Designing a nanobody against bacterial ribosomal protein uS8

The target was uS8, a protein of the bacterial small ribosomal subunit, and the binder was a nanobody. Every structure and binding outcome described here came from computation, and none was measured. Residues are numbered sequentially along each chain, with no antibody numbering scheme.

Target sequence: MHSDPIADLLTRIRNGAQARLTTVDIPHSKIKVEIVKILQAEGFLSGYEVVNETKFPVIRVTVRYDAKRVPMLNHIARVSKPGLRVYKPVSDLKPLRSGLTTRIVSTSAGLMTDREARKRKMGGEVICEVY

Starting nanobody: QVQLQESGGGLVQAGGSLRLSCAASGTRISRYVMGWYRQAPGKQREWVAGIKTGGRAGYADFVKGRFTISRDNAKNTVFLQMNSLKPEDTAVYYCNRFQGEYGEKRLPWGKGTQVTVSS

The two are predicted to dock like this:
């Protein structure tokens, strides 16, 4: 068990993409499903499913590759950590690098992309950066 | 050892075009998201454009529509086509591994290439 389960999720996905795996299994939790859901919606993953074949359900993530077998996910990093949280007001959630990067933000209305948070005029905790 | 060598700068009249090149040695840039950056006198270095390993590109708001980033992985080289140049584009231009706000460390910076745009 990781002291930072979100960091564990991100590391498993990053390593799976670097290794050109088809799927990656991650221990299930509600927040991890929400993160994976956003990553899929943003085009970094092909899909996911919750698999209950054992006592401990997993999220089975399907990694997405382009036509040349290059992973759609080039980089993903944990930003806000236990012990050093990162909060940003909506004014600081400008389109970074003109949409080349995506940040996942935890707001009072739930997890969303920095783009969605900006539309809704909400700031929050920056969970990760992906590109 | 990793080295990045920028070239293609020069003096050009406003409205003109330049094509910058960035040749890498000591690493294969095909596995990196690459970027162009610039630094005008008295200002901080700022991101101009980036290109993912699969070829998808992104641009800073101030240059979108005028510049095109591309890569030739066989030549281990990244390019920046700059059209419709303006005096405010005057700067030293650098390439490097793209780094988001919270990304991984960059490669050693090259010397850059000077772009000067006159009226």
């Amino acid at each position: 068990m990781h002291s930072d389960p979100i960091a564990d999720l991100l590391t498993r996905i990053r390593n799976g993409a670097q290794a050109r795996l088809t799927t990656v299994d991650i221990p299930h939790s509600k927040i991890k499903v929400e993160i994976v859901k956003i990553l899929q919606a943003e085009g970094f993953l092909s899909g996911y499913e919750v698999v209950n074949e054992t006592k401990f359900p997993v999220i089975r993530v399907t990694v997405r590759y382009d036509a040349k077998r290059v992973p759609m996910l080039n980089h993903i990093a944990r930003v806000s950590k236990p012990g050093l949280r990162v909060y940003k007001p909506v004014s600081d959630l400008k389109p970074l690098r003109s949409g080349l990067t995506t940040r996942i933000v935890s707001t009072s209305a739930g997890l969303m992309t920095d783009r969605e948070a900006r539309k809704r005029k909400m700031g929050g905790e920056v969970i990760c950066e992906v590109y | 050892q990793v080295q990045l060598q920028e070239s293609g700068g020069g003096l050009v009249q406003a409205g003109g075009s330049l094509r910058l090149s960035c040749a890498a040695s000591g690493t294969r840039i095909s596995r990196y998201v690459m970027g162009w950056y610039r630094q005008a006198p008295g200002k901080q270095r700022e991101w101009v454009a980036g290109i993912k390993t699969g070829g998808r590109a992104g641009y800073a708001d101030f240059v979108k529509g005028r510049f095109t980033i591309s890569r030739d992985n066989a030549k281990n080289t990244v390019f920046l086509q700059m059209n419709s140049l303006k005096p405010e584009d005057t700067a030293v231009y650098y390439c490097n591994r793209f780094q988001g706000e919270y990304g991984e460390k960059r490669l050693p910076w090259g010397k850059g290439t000077q772009v000067t745009v006159s009226s």

The starting design met the target with all three CDR loops. In CDR1, Val33 rested on the target's Asn74 and Tyr131. In CDR2, Lys52 lay against target Leu100 and Tyr131, while Thr53 hydrogen-bonded to target Asn74. In CDR3, Phe98 sat among target Arg97, Leu100, Thr101 and Tyr131, Glu101 formed salt bridges with target Lys88 and Arg103, and both Glu101 and Tyr102 made backbone hydrogen bonds to target Glu129. Framework residue Trp47 also leaned on target Arg97. Each trial mutated the nanobody and was compared with the current lead, initially this design.

Trial 1 made Ala57→Thr in CDR2, where the alanine only grazed target Leu100. Predicted binding was essentially unchanged. Threonine made the same faint contact, and binder Phe98 gained a backbone hydrogen bond to target Tyr131. The position appeared to tolerate a small side chain without gaining from it.

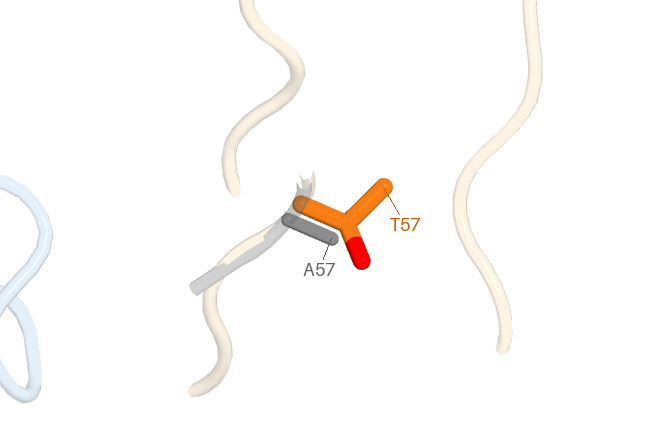
Ala57→Thr, with no target residue near enough to draw; close-ups show the old side chain in gray, the new one in orange and target residues in blue. Only one of the repeated predictions is pictured each time, with dashes for its possible hydrogen bonds; the description keeps to bonds found in a majority of the models.

Trial 2 combined Gly54→Ile/Phe98→Asn. The glycine lay at the fringe of target Asp66 and Val70, and the phenylalanine touched target Arg97, Leu100, Thr101 and Tyr131. The variant ranked lower. Ile54 settled on target Asp66 and Met72, while Asn98 kept only Tyr131, adding a backbone hydrogen bond to it. The Thr53 hydrogen bond and the Glu101 salt bridges disappeared. A polar amide may suit this partly hydrophobic patch poorly, but the two mutations could not be separated.

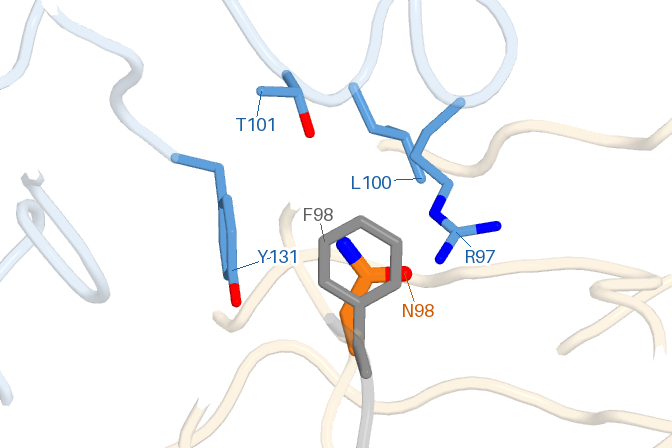
Phe98→Asn with target Arg97, Leu100, Thr101 and Tyr131.

Trial 3 tested Phe98→Trp, enlarging the ring that lay among target Arg97, Leu100, Thr101 and Tyr131. Computed binding went down sharply, and the complex could not be modelled reliably. The indole was probably too large for the space.

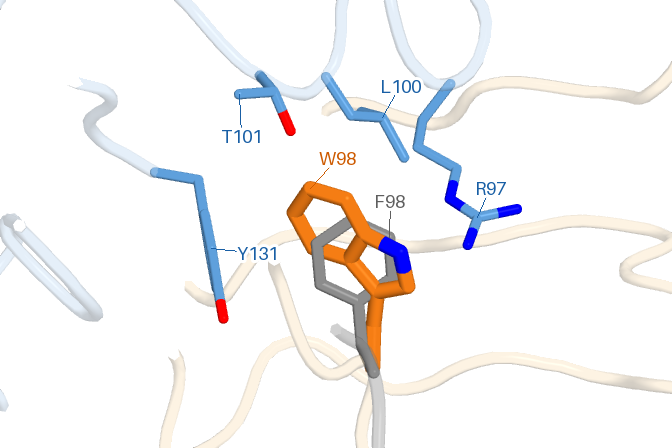
Phe98→Trp with target Arg97, Leu100, Thr101 and Tyr131.

Trial 4 introduced Ala57→Val/Tyr59→Arg in CDR2. The alanine brushed target Leu100, and the tyrosine made a backbone hydrogen bond to target Ser98. The variant ranked about level with the current lead. Both contacts persisted, plausibly because valine is still compact and a backbone bond depends little on the side chain.

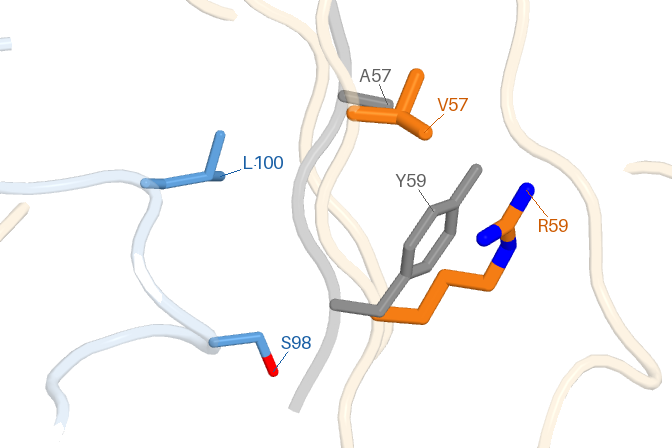
Ala57→Val/Tyr59→Arg with target Ser98 and Leu100.

Trial 5 paired Gly58→Ser/Glu101→Arg. The glycine scarcely reached target Leu100, whereas the glutamate paired with target Lys88 and Arg103, lay on Leu96 and made a backbone bond to Glu129. This variant underperformed in silico. Ser58 hydrogen-bonded to the backbone of target Arg97 and Ser98 and rested on Leu100. Arg101 kept the backbone bond but put a positive charge near target Arg103. Trading attraction for repulsion was a likely cost, although the serine may have contributed.

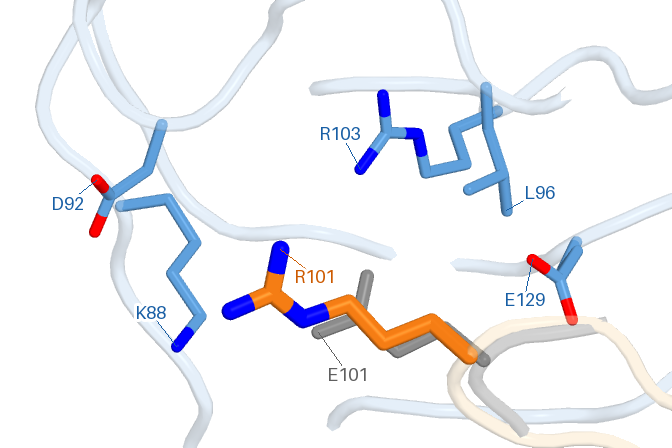
Glu101→Arg with target Lys88, Asp92, Leu96, Arg103 and Glu129.

Trial 6 made Phe98→Leu, replacing the ring that touched target Arg97, Leu100, Thr101 and Tyr131. Predicted binding was improved, and this became the current lead. Leu98 lay against Tyr131 and made a backbone hydrogen bond to it. New backbone bonds also joined binder Arg31 and Val33 to target Asn74, and binder Gly100 to Tyr131, while the Thr53 hydrogen bond and the Glu101 salt bridges were lost. A smaller side chain that was still hydrophobic may have let the loops seat closer, apparently making those salt bridges dispensable.

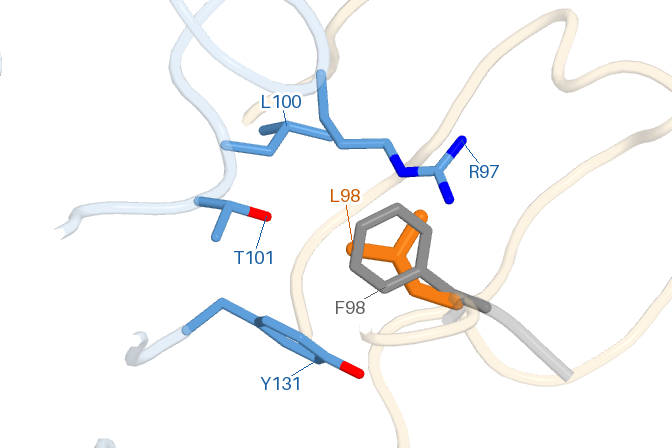
Phe98→Leu with target Arg97, Leu100, Thr101 and Tyr131.

Trial 7 tried Arg56→Val in CDR2. The arginine hydrogen-bonded to the backbone of target Gly99 and lay along Leu100. Computed binding stayed about the same. Valine lost the bond and only skimmed Leu100, suggesting that these contacts were worth little.

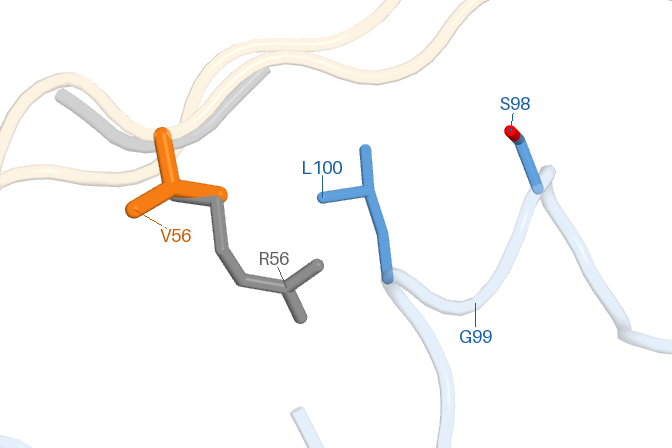
Arg56→Val with target Ser98, Gly99 and Leu100.

Trial 8 made Tyr32→Arg in CDR1, where the tyrosine had only marginal contact with target Asn74. The result was a much poorer predicted binder. Arginine touched Asn74 just as lightly, and binder Leu98 picked up contact with target Arg97. The contacts did not explain the drop; perhaps the tyrosine supported the shape of its own loop.

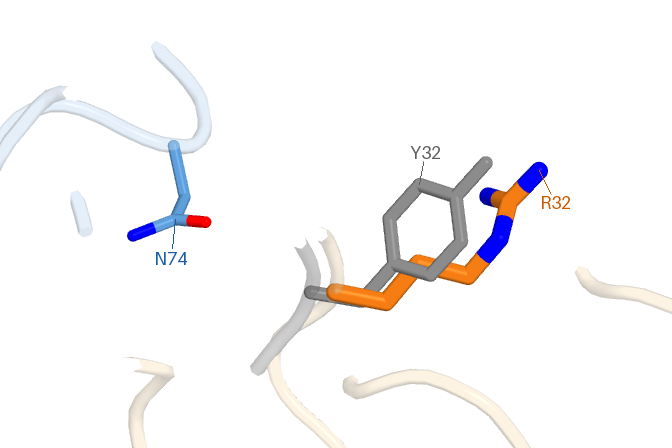
Tyr32→Arg with target Asn74.

Trial 9 tested Leu98→Ile at the residue that rested on target Tyr131 and bonded to it through the backbone. The variant ranked far lower, with no dependable binding arrangement. Isoleucine matches leucine in size and hydrophobicity but branches next to the backbone, so shape was the likely problem.

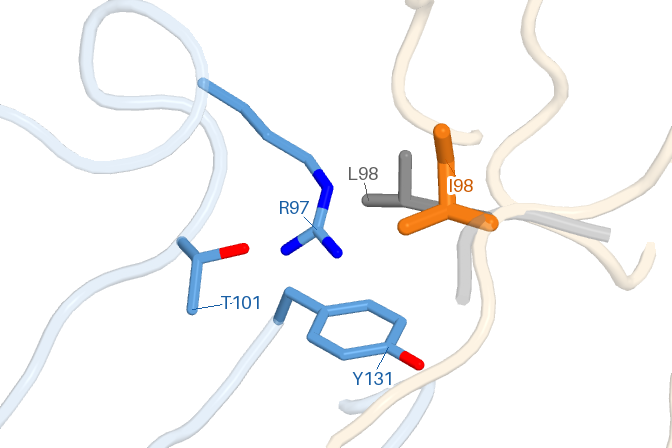
Leu98→Ile with target Arg97, Thr101 and Tyr131.

Trial 10 made Arg56→Met, again replacing the side chain that bonded to the backbone of target Gly99 and lay on Leu100. Predicted binding showed no real change. Methionine only brushed those residues. Like valine, it suggested that neither the charge nor the hydrogen bond was needed here.

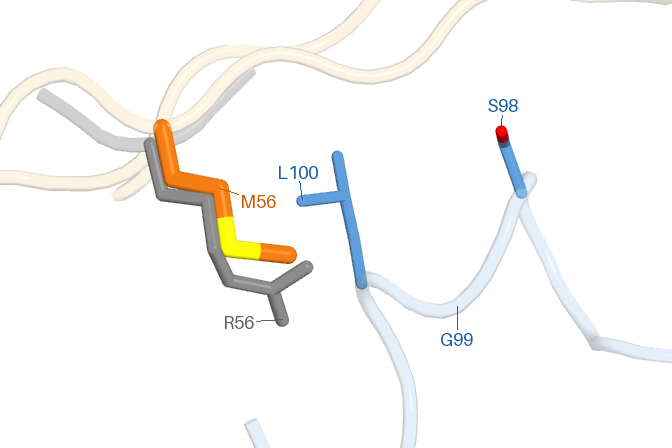
Arg56→Met with target Ser98, Gly99 and Leu100.

Trial 11 introduced Ala57→Phe at the light contact with target Leu100. Computed binding went down steeply. The ring added no real packing. Binder Arg31 and Val33 lost their backbone bonds to target Asn74, and Arg56 lost its bond to target Gly99, although Tyr59 regained its bond to target Ser98 and Leu98 met target Arg97. Since threonine and valine had been tolerated, the extra bulk probably disturbed how the nanobody sat.

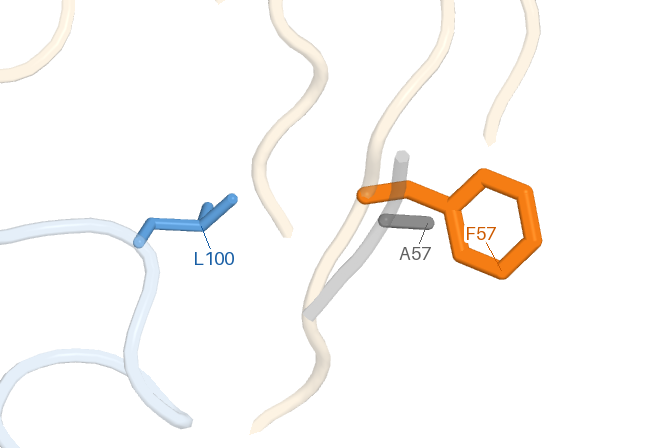
Ala57→Phe with target Leu100.

Trial 12 made Gly103→Asn in CDR3, where the glycine just reached target His75. Predicted binding was reduced. Asparagine made only glancing contact with target His75 and Ala77, binder Leu98 touched target Arg97, and Val33 lost its backbone bond to target Asn74. The loop may have relied on glycine's small size or flexibility.

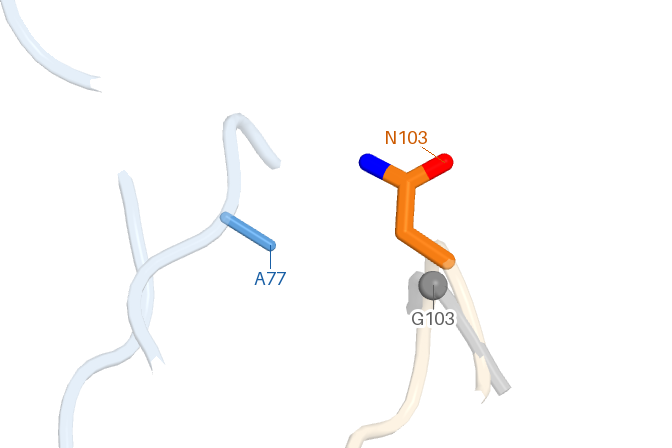
Gly103→Asn with target Ala77.

Trial 13 tested Glu101→Arg alone. In the current lead, the glutamate lay on target Leu96 and made a backbone bond to target Glu129, with the two negative charges close together. The variant underperformed badly in silico and could not be placed on the target with confidence. Removing a like-charge pair was evidently not enough. A long cationic side chain may fit poorly on a surface that also carries several arginines.

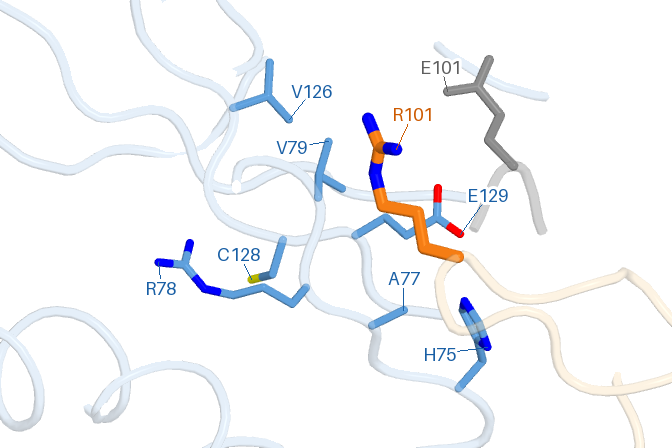
Glu101→Arg, laid onto the earlier design's pose, with target residues including His75, Arg78, Val79 and Glu129.

Trial 14 combined Val33→Met/Gly50→Asp. The valine rested on target Asn74 and Tyr131 and made a backbone bond to Asn74, while the glycine, in CDR2, grazed target Leu100. Predicted binding was greatly reduced, and no reliable complex emerged. Methionine may have crowded a snug contact, or aspartate may have placed a charge beside a hydrophobic residue; the trial could not tell which.

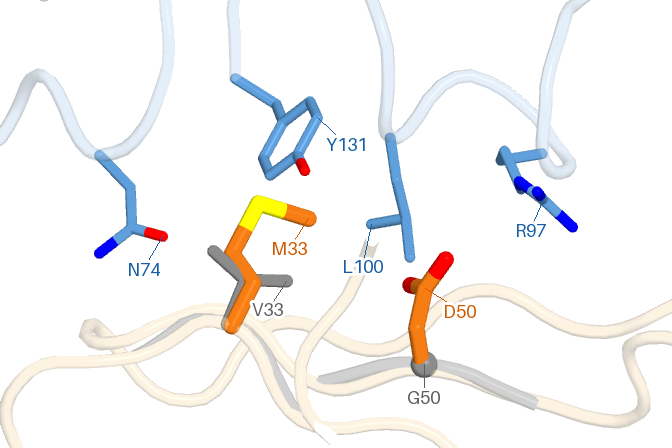
Val33→Met/Gly50→Asp, laid onto the earlier design's pose, with target Asn74, Arg97, Leu100 and Tyr131.

Trial 15 made Lys105→Pro in CDR3. The lysine lay on target His75, with its positive charge near target Arg14. The variant outperformed the current lead in silico and replaced it. Proline kept the His75 contact without the charge. Relief of repulsion was a likely reason, and proline may also have stiffened the loop.

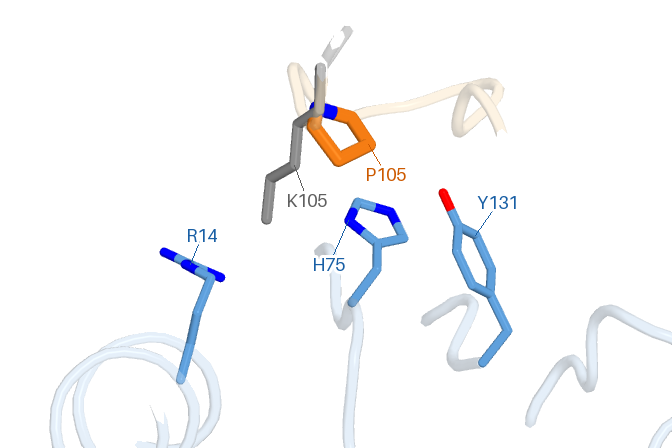
Lys105→Pro with target Arg14, His75 and Tyr131.

Trial 16 paired Arg31→Ile/Glu101→Tyr. The arginine made a backbone bond to target Asn74 and sat near target Arg20. The glutamate lay on target Leu96, close to the like charge of its backbone partner, target Glu129. Computed binding went up greatly, and both mutations were carried forward. Ile31 packed against target Val70 and Tyr101 against target Val79 and Val86, each keeping its backbone bond. Binder Thr53 also reached Val70. Binder Tyr102 exchanged its backbone bond to Glu129 for a hydrogen bond to the backbone of Val79 and contact with target Lys81, while Gly100 lost its bond to target Tyr131. Both mutations replaced a like-charge encounter with hydrophobic packing, which probably explained the gain, though neither was tested alone.

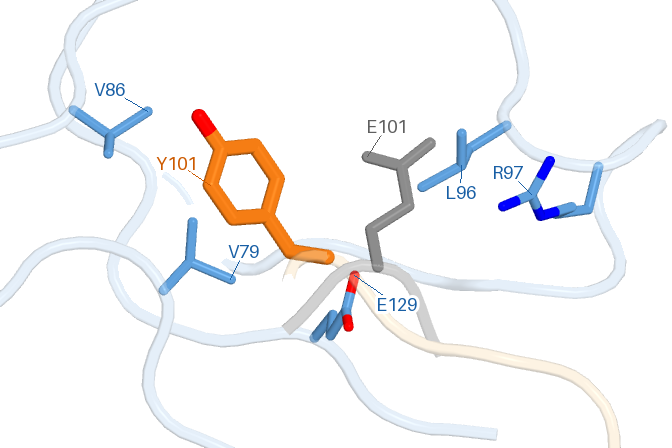
Glu101→Tyr with target Val79, Val86, Leu96, Arg97 and Glu129.

Trial 17 tried Gly58→Tyr, where the glycine lightly touched target Ser98 and Leu100. The variant ranked much lower. Tyrosine packed against target Gly99 and Leu100, but the nanobody shifted. Binder Val33 and binder Arg97 lost their hydrogen bonds to target Asn74, and Pro105 left target His75. The ring seemed to act as a wedge, gaining local contact at the expense of the wider fit.

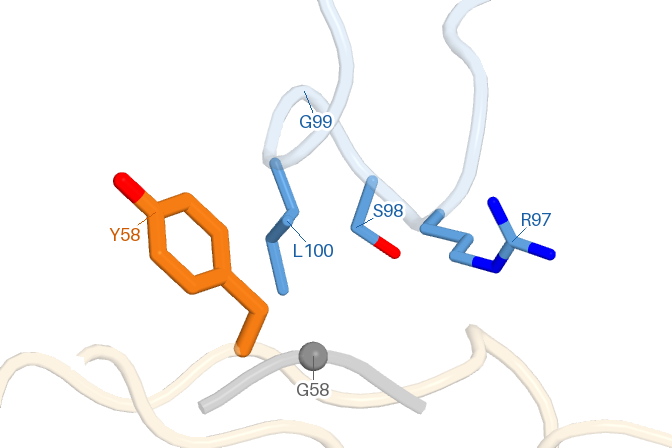
Gly58→Tyr with target Arg97, Ser98, Gly99 and Leu100.

Trial 18 made Leu98→Phe, restoring the original residue where leucine lay on target Tyr131 and bonded to it through the backbone. This was a far poorer predicted binder. The ring contacted target Arg97, Leu100 and Tyr131, and the pose moved. Some starting contacts returned, including the bond from binder Thr53 to target Asn74, but binder Ile31, Val33 and Arg97 all lost their bonds to Asn74. The larger residue probably prevented the seating that leucine allowed.

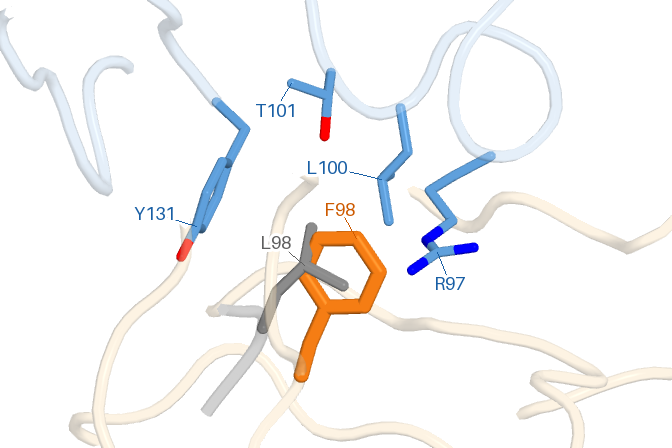
Leu98→Phe with target Arg97, Leu100, Thr101 and Tyr131.

The best design overall came from trial 16 and carried Arg31→Ile/Phe98→Leu/Glu101→Tyr/Lys105→Pro. It ranked far higher than the starting nanobody in predicted binding, and its interface was modelled with confidence.

Final nanobody: QVQLQESGGGLVQAGGSLRLSCAASGTRISIYVMGWYRQAPGKQREWVAGIKTGGRAGYADFVKGRFTISRDNAKNTVFLQMNSLKPEDTAVYYCNRLQGYYGEPRLPWGKGTQVTVSS

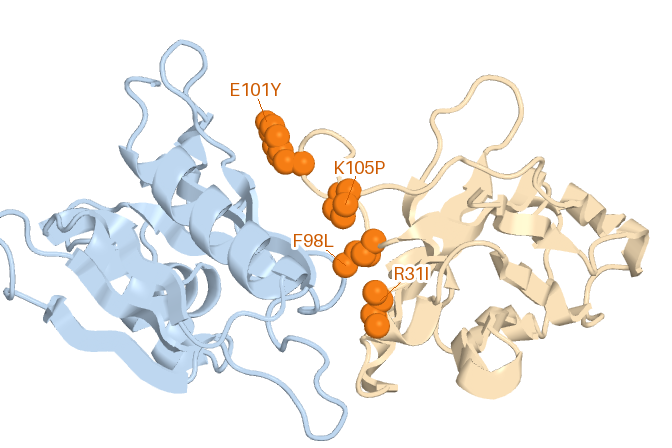
The final complex, with the target in pale blue, the binder in pale orange and the side chains that differ from the start as orange spheres.

For this target, the predictions favored backbone hydrogen bonds to its Asn74, Tyr131 and Glu129, surrounded by well-fitting, uncharged side chains. Binder position 98, against target Tyr131, did best with leucine; phenylalanine, tryptophan and even isoleucine were clearly poorer. Binder Val33 was retained against target Asn74 and Tyr131. Isoleucine at binder position 31 and tyrosine at 101 were favored as a pair, covering target Val70, Val79 and Val86, with binder Tyr102 alongside on target Val79 and Lys81. Proline at binder position 105 suited target His75.

The predictions disfavored positive charge at binder positions 101 and 105, aromatic bulk at 57 and 58, and the replacements tried for Tyr32 and Gly103, even though those two hardly touched the target. Binder position 56 was permissive, as were position 57 for small residues and position 59 for arginine. Overall, the models favored removing like-charge pairs and covering the target's valines while keeping the hydrogen bonds to its Asn74 intact.